Our target is a plasmid stabilization system protein from Alteromonadaceae, or possibly one domain of it. The site is mostly helical: hydrophobic residues lie among acidic and basic ones, with a stretch of strand alongside.

Here is the target sequence: MPVYRLTNAADEDLEKIIRYGIRHFGESSAIEFYEGLLSVLNAITNSPDQYPFAFTAHEKFQKAVYESYAVFFVQKPEYIEITRVLRKENYNQLLD

And here is the starting binder, an antibody Fv: VH: EVQLQESGTELVKPGASVKISCKASGYKFAYYEIHWVKQRPEQGLEWIGYIDPVFGKIKYNEKFKVKATLTADQSSSTAYMQLNSLTSEDSAVYFCKRQLFSTIAITYWGQGTTLTVSS VL: DIELTQSPSSLSASLGGKVTITCKASQDISDELGWYQHKPGKGPRLLIHYASNLQPGIPSRFRGSGSGRDYSFSISNLEGGDIATYYCLQSDKGYTFGGGTKLEIK

Backbone model:
Amino acid sequence: MPVYRLTNAADEDLEKIIRYGIRHFGESSAIEFYEGLLSVLNAITNSPDQYPFAFTAHEKFQKAVYESYAVFFVQKPEYIEITRVLRKENYNQLLD
Amino acid sequence: EVQLQESGTELVKPGASVKISCKASGYKFAYYEIHWVKQRPEQGLEWIGYIDPVFGKIKYNEKFKVKATLTADQSSSTAYMQLNSLTSEDSAVYFCKRQLFSTIAITYWGQGTTLTVSS
Amino acid sequence: DIELTQSPSSLSASLGGKVTITCKASQDISDELGWYQHKPGKGPRLLIHYASNLQPGIPSRFRGSGSGRDYSFSISNLEGGDIATYYCLQSDKGYTFGGGTKLEIK
């Protein structure tokens, strides 16, 4: 079983980021960024409790920072669920 | 160097099943999707589906939903496609390819597996 | 499902010449269209992605254009090494290949 999973929203976030990177910075830069991001996901799964918490009115989640992005996640019994990957200026999408 | 090594040639009888393998090397297997494509000389190329070992996602072309089953084994860096209830229409070359989401620009192809279904 | 109608199904042209292949989608695919070259015994090779973006190492005599539903692919200054079957592929919603165009050089 995978150690972490993407929500549909996080999947769309990543796809947009990668498409943008390919178009504006080229394939090599996009791959480098993506692999760096996955290294952050692996680090989250190894020590998830060291990451700061963030809250909405109804939900508690955690945040990890990678370059100009924030990775939002929730710990589940058997995996880490990545809920969003957003540029820092777009955090308001998580707030109600 | 990214490489995808497939099973090679398979000769099977109608009604049987076959499991085609795609062994990956030169990259972190869990980081990328593996897509499967069917190629017949006169009918061209058809997308079968993909498996994403890192995010646990599997998707099929509706045409192949019953015919094909995709799996992956991260410990051996190998993706598999099982084809069931084989007929002569399943005789084809089957390619695996590594892809990053729907971005076709970042892809690597296996050498192909030739499947012959003969009575 | 998105359908791709690729035309023509086969072409014959002379060395040094030019050919054009078209691909029409059943709906707007927002330039999510690639062009592949396929030779027997080898895996397909991506030449162009996002309708007009040349892959690294592909000569500029290969060209893609179009938008919306209507896309074109051309090869100028044809060489013997261009003998292959060419396919368009949409990746906007699922994945659909065109029917292919077999290029022969006389």

All the structures and binding outcomes you will see come from a prediction model, and none has been measured. Binder residues carry H: or L: for the heavy or light chain, target residues have no prefix, and numbering runs sequentially along each chain. Each step is applied to the incumbent, the best design so far, and compared with it.

We begin with H:p.Tyr32Trp + H:p.Ser102Glu, and computed binding goes down. H:Tyr32, in CDR-H1, had a hydrogen bond to Glu35, while H:Ser102, in CDR-H3, had bonds to Glu15 and Arg19. The variant cannot be placed reliably. A glutamate beside Glu15 may be repelled, but the bulky tryptophan could also be responsible.

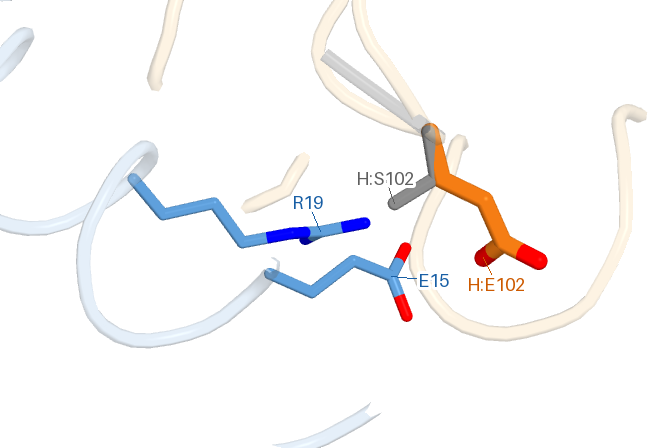
H:p.Ser102Glu near Glu15 and Arg19, with the old side chain gray, the new one orange and target residues blue. Each close-up shows one of several predicted models, with close polar atoms joined by dashes; a bond that most other predictions lack is treated as absent in the text.

With L:p.Ser91Asn, computed binding goes up. The serine in CDR-L3 only grazed Arg19, whereas the asparagine makes a backbone hydrogen bond with it, a plausible source of the gain. This becomes the incumbent.

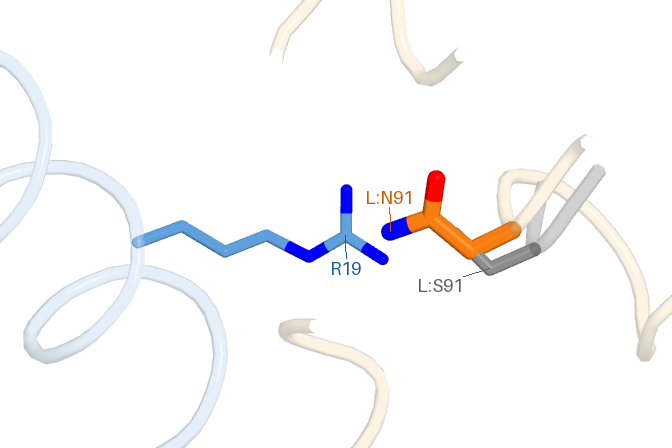
L:p.Ser91Asn beside Arg19.

Next comes H:p.Leu100Tyr + H:p.Ser102Asp, and computed binding drops sharply. H:Leu100, in CDR-H3, rested against Ile18 and Tyr34; now no dependable binding mode emerges. A hydroxyl in hydrophobic surroundings and an acid near Glu15 are both suspects.

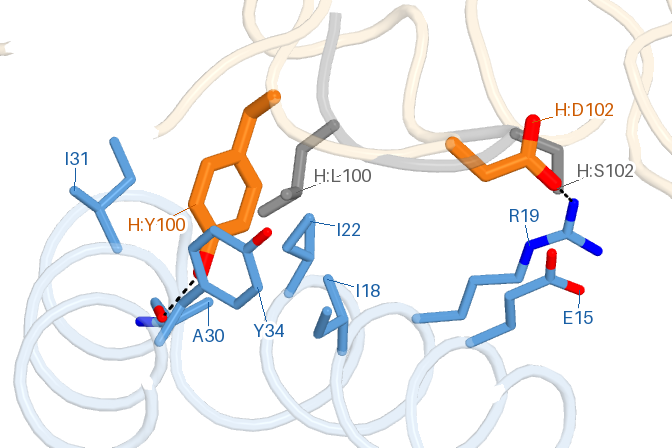
H:p.Leu100Tyr + H:p.Ser102Asp amid Glu15, Ile18, Arg19 and Tyr34.

H:p.Leu100Phe + H:p.Ile106Gln sends computed binding up. The phenylalanine keeps Ile18 and Tyr34 and adds Ile22, Ala30 and Ile31. The glutamine, further along CDR-H3, gives up Ile22 and Ile31 but stays against Glu27. The binder also shifts: H:Phe55 in CDR-H2 gains Tyr34 and Leu41, while CDR-H1 loses hydrogen bonds to Tyr34 and Glu35. Fuller coverage of the hydrophobic patch may explain the rise, though we cannot separate the two substitutions. We keep both.

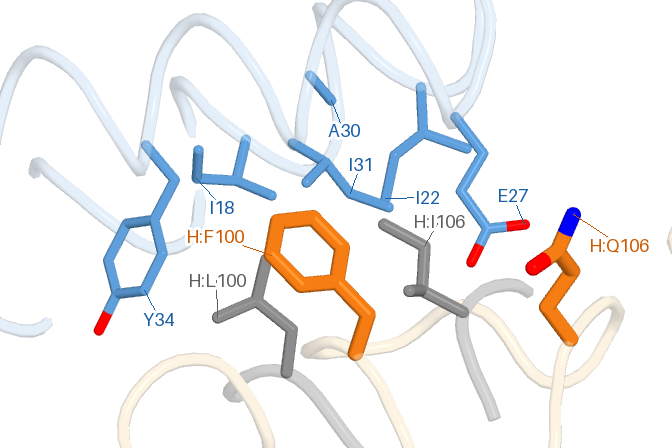
H:p.Leu100Phe + H:p.Ile106Gln with Ile18, Ile22, Glu27, Ala30, Ile31 and Tyr34.

After H:p.Phe100Met + H:p.Gln106Lys, computed binding holds about level. Methionine, flexible and nonpolar, covers the same patch except for Ile22. The lysine lies against Ile31 and forms no salt bridge with Glu27. Other contacts come and go, and the incumbent stays.

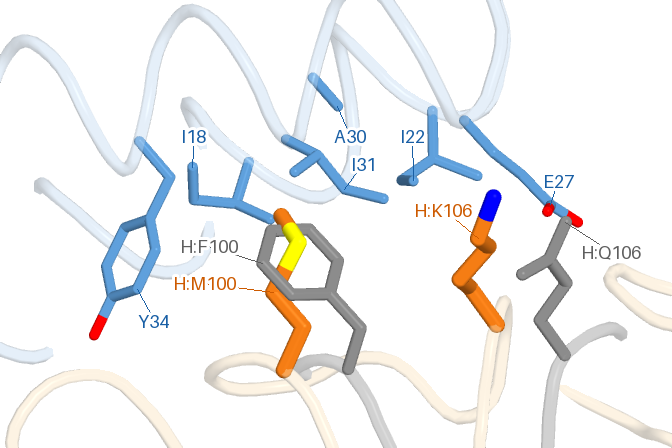
H:p.Phe100Met + H:p.Gln106Lys with Ile18, Ile22, Glu27, Ile31 and Tyr34.

Now H:p.Ala105Pro: computed binding goes down. The alanine only brushed Glu27, and the proline makes no lasting contact. Elsewhere, H:Thr103 leaves Glu27 and L:Asp92 loses its backbone bond to Arg19. Proline restricts the backbone, so it may be reshaping CDR-H3.

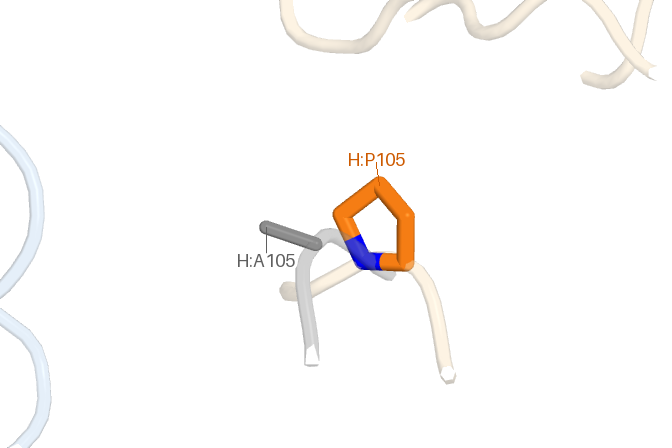
H:p.Ala105Pro, with the old binder laid onto the new pose and no target residue near enough to draw.

H:p.Tyr31Pro leaves computed binding much as it was. The tyrosine in CDR-H1 leaned on Glu35 and Leu38, and the proline meets Tyr34 instead. The trade seems even, so we retain the tyrosine.

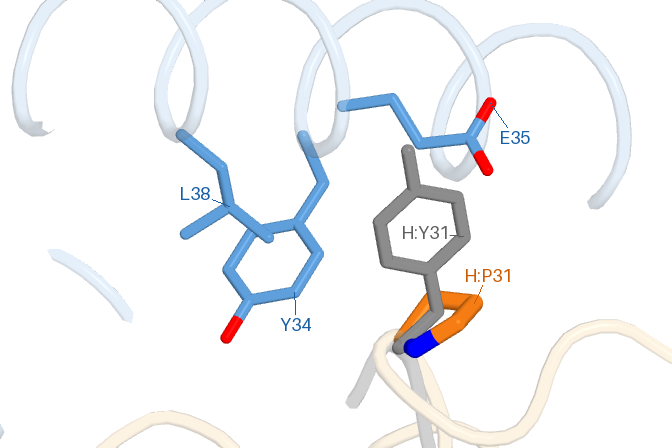
H:p.Tyr31Pro near Tyr34, Glu35 and Leu38.

With H:p.Phe55Met + H:p.Phe100Leu, computed binding falls. H:Phe55 spanned Tyr4, Leu6, Leu14, Tyr34, Leu38 and Leu41, but methionine reaches only Leu6. The leucine retreats to Ile18 and Tyr34. Hydrogen bonds appear elsewhere, yet apparently cannot make up for the lost hydrophobic contact.

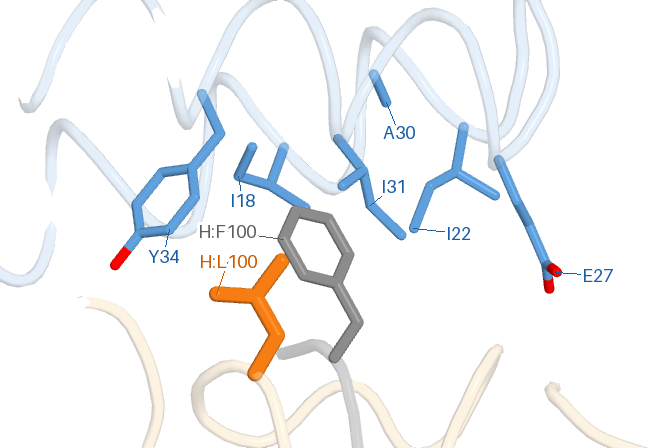
H:p.Phe100Leu with Ile18, Ile22, Ala30, Ile31 and Tyr34.

We then try H:p.Phe100Tyr alone, and computed binding goes down steeply. The phenylalanine was nestled among Ile18, Ile22, Ala30, Ile31 and Tyr34; with tyrosine, the complex has no trustworthy arrangement. The only difference is a hydroxyl, which probably lacks room or a bonding partner there. It may also account for the earlier drop involving H:Tyr100.

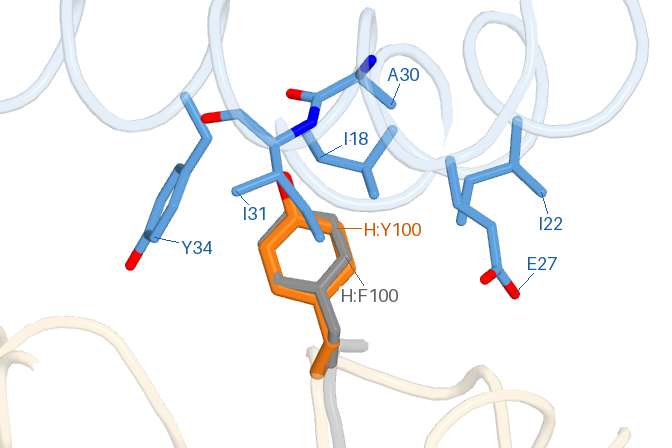
H:p.Phe100Tyr among Ile18, Ile22, Ala30, Ile31 and Tyr34.

For H:p.Tyr32Phe, computed binding is essentially unchanged. Slight contact with Ile31 becomes firmer. The tyrosine's bond to Glu35 is already absent in the incumbent, which may be why its hydroxyl is dispensable. We do not adopt the substitution.

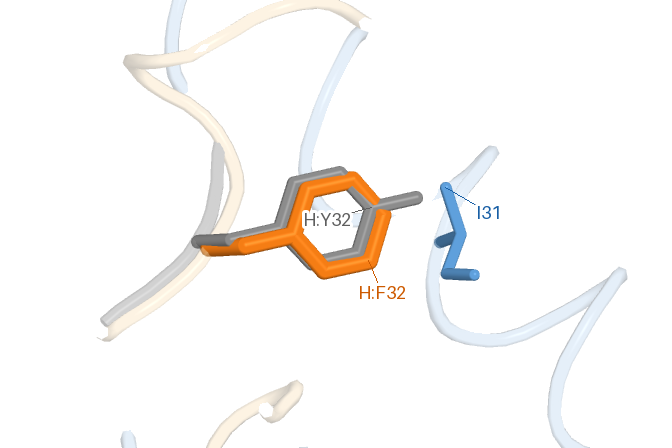
H:p.Tyr32Phe beside Ile31.

L:p.Asp92Leu likewise makes little difference to computed binding. Both residues form a backbone hydrogen bond with Arg19, an interaction that need not depend on the side chain. The aspartate stays.

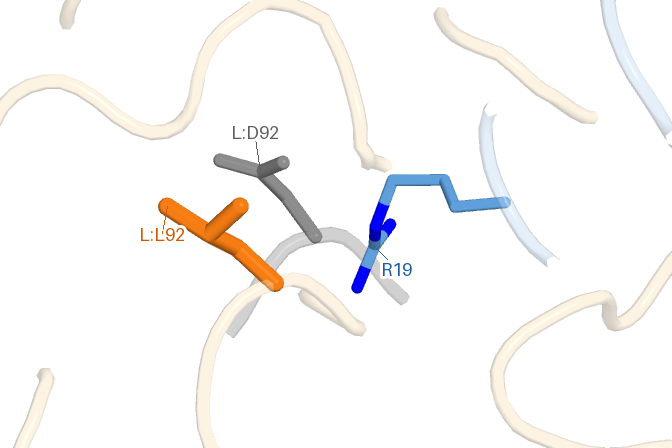
L:p.Asp92Leu beside Arg19.

Back in CDR-H3, H:p.Phe101Ile + H:p.Ser102Asn takes computed binding down. H:Phe101 covered Leu14, Ile18 and Tyr34, and the shorter isoleucine retains only Tyr34. The asparagine sits more closely against Glu15 and Arg19 than the serine did, but that does not appear to compensate.

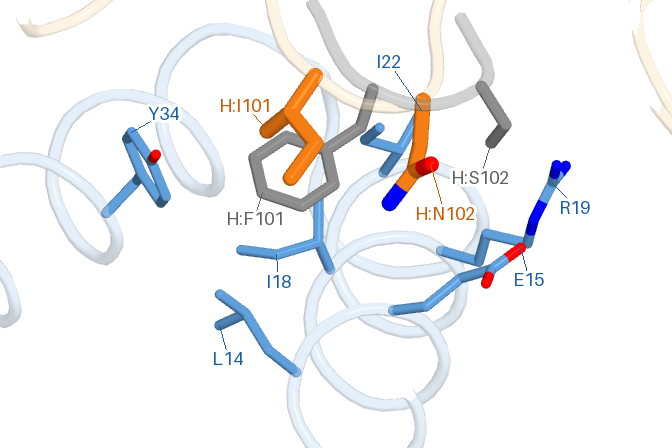
H:p.Phe101Ile + H:p.Ser102Asn with Leu14, Glu15, Ile18, Arg19 and Tyr34.

With H:p.Phe101Leu + H:p.Ser102Asp, computed binding plunges. The ring that lay across Leu14, Ile18 and Tyr34 is gone, an acid replaces the serine near Glu15, and the model finds no convincing fit. Every variant so far with an acid at H:102 has ended this way, although each carries a second substitution.

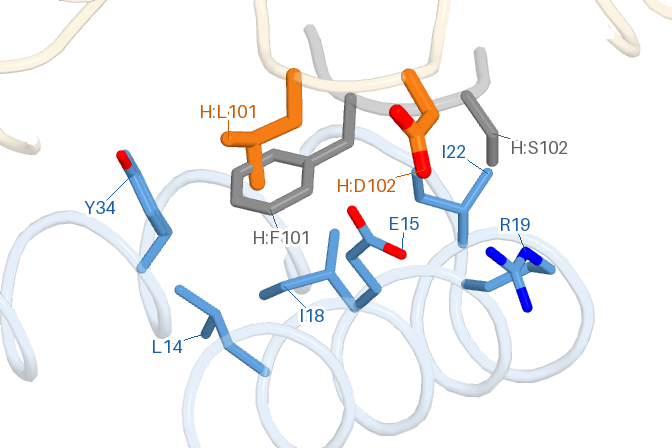
H:p.Phe101Leu + H:p.Ser102Asp with Leu14, Glu15, Ile18, Arg19 and Tyr34.

Next is H:p.Thr103Ser + L:p.Tyr95Asn, and computed binding rises. The threonine in CDR-H3 simply touched Ile22 and Glu27, while the serine keeps Ile22 and hydrogen-bonds to Glu27. L:Asp92 also gains a salt bridge with Arg19. Neither residue at L:95 makes sustained contact with the target, so any effect there is presumably indirect. The new polar bonds may explain the gain, and the pair enters the incumbent together.

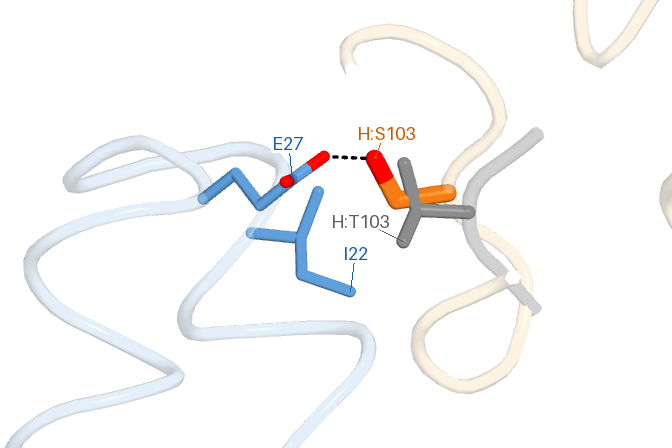
H:p.Thr103Ser beside Ile22 and Glu27.

H:p.Lys57Tyr + H:p.Phe100Leu brings computed binding a long way down. H:Lys57, in CDR-H2, formed salt bridges with Asp11 and Glu15. The tyrosine hydrogen-bonds to Asn8 and touches Asp11, but has no positive charge to offer. The leucine now meets only Ile22 and Glu27, and H:Ser103 loses its bond to Glu27. Lost charge pairing and lost hydrophobic contact may both contribute.

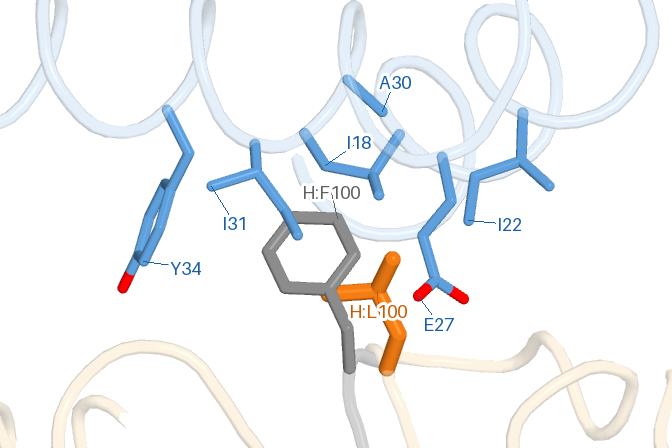
H:p.Phe100Leu with Ile18, Ile22, Glu27, Ile31 and Tyr34.

Under H:p.Phe100Leu + H:p.Ser103Ile, computed binding declines. The leucine holds only Tyr34. The isoleucine, whose side chain cannot hydrogen-bond to Glu27, lies against Ile18 and Arg19. The binder shifts, regaining hydrogen bonds in CDR-H1 while H:Val54 and H:Phe55 lose hydrophobic contacts. That looks like a poor exchange.

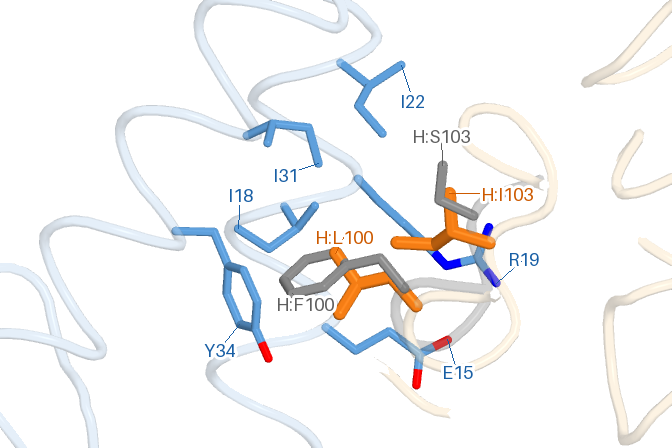
H:p.Phe100Leu + H:p.Ser103Ile near Ile18, Arg19, Ile22 and Tyr34, with the old binder laid onto the new pose.

With L:p.Ser30Asp + L:p.Asp92Tyr, computed binding stays about the same. In CDR-L1, faint contact with Arg23 becomes a salt bridge. The tyrosine gives up the salt bridge with Arg19, but rests against that residue and keeps the backbone bond. Gain and loss may cancel, and the incumbent stands.

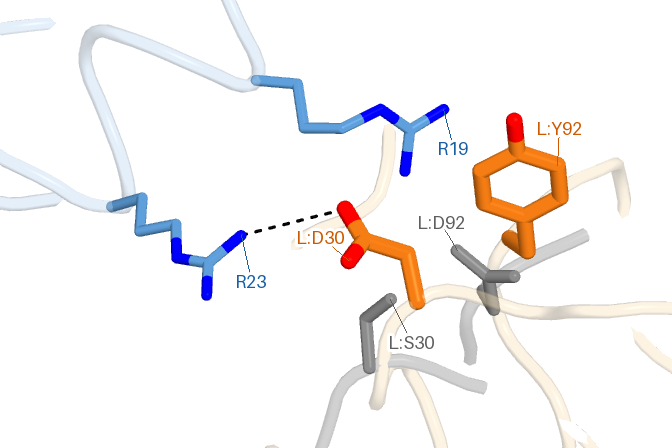
L:p.Ser30Asp + L:p.Asp92Tyr with Arg19 and Arg23.

The best design overall therefore carries H:p.Leu100Phe + H:p.Thr103Ser + H:p.Ile106Gln + L:p.Ser91Asn + L:p.Tyr95Asn. Its computed binding is far above the starting level, and its interface is predicted with confidence.

Here is its sequence: VH: EVQLQESGTELVKPGASVKISCKASGYKFAYYEIHWVKQRPEQGLEWIGYIDPVFGKIKYNEKFKVKATLTADQSSSTAYMQLNSLTSEDSAVYFCKRQFFSSIAQTYWGQGTTLTVSS VL: DIELTQSPSSLSASLGGKVTITCKASQDISDELGWYQHKPGKGPRLLIHYASNLQPGIPSRFRGSGSGRDYSFSISNLEGGDIATYYCLQNDKGNTFGGGTKLEIK

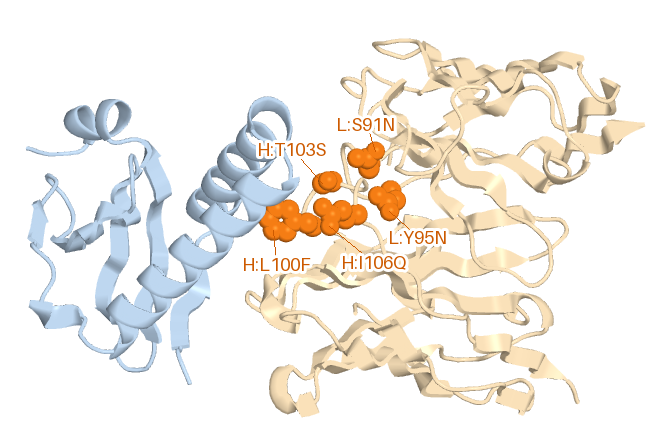
The whole final complex, with the target pale blue, the binder pale orange and side chains that differ from the start as orange spheres.

So what does this target want? The predictions favor broad nonpolar side chains on its hydrophobic face: H:Phe55 reaching from Tyr4 and Leu6 to Leu38 and Leu41, H:Phe101 over Leu14, Ile18 and Tyr34, and H:Phe100 among Ile18, Ile22, Ala30, Ile31 and Tyr34. Methionine can serve at H:100, at least alongside H:Lys106.

Around that core, they favor complementary polar partners: H:Lys57 for Asp11 and Glu15, a small hydroxyl at H:103 for Glu27, and L:Glu32 and L:Asp92 for Arg19, with asparagine at L:91. H:31, H:32 and L:92 tolerate the single substitutions tried there.

The clearest things to avoid in these predictions are tyrosine at H:100 and proline at H:105. With less certainty, because the substitutions came in pairs, they also argue against an acid at H:102, losing the charge at H:57, and replacing any of the core phenylalanines with a smaller aliphatic side chain such as leucine or isoleucine.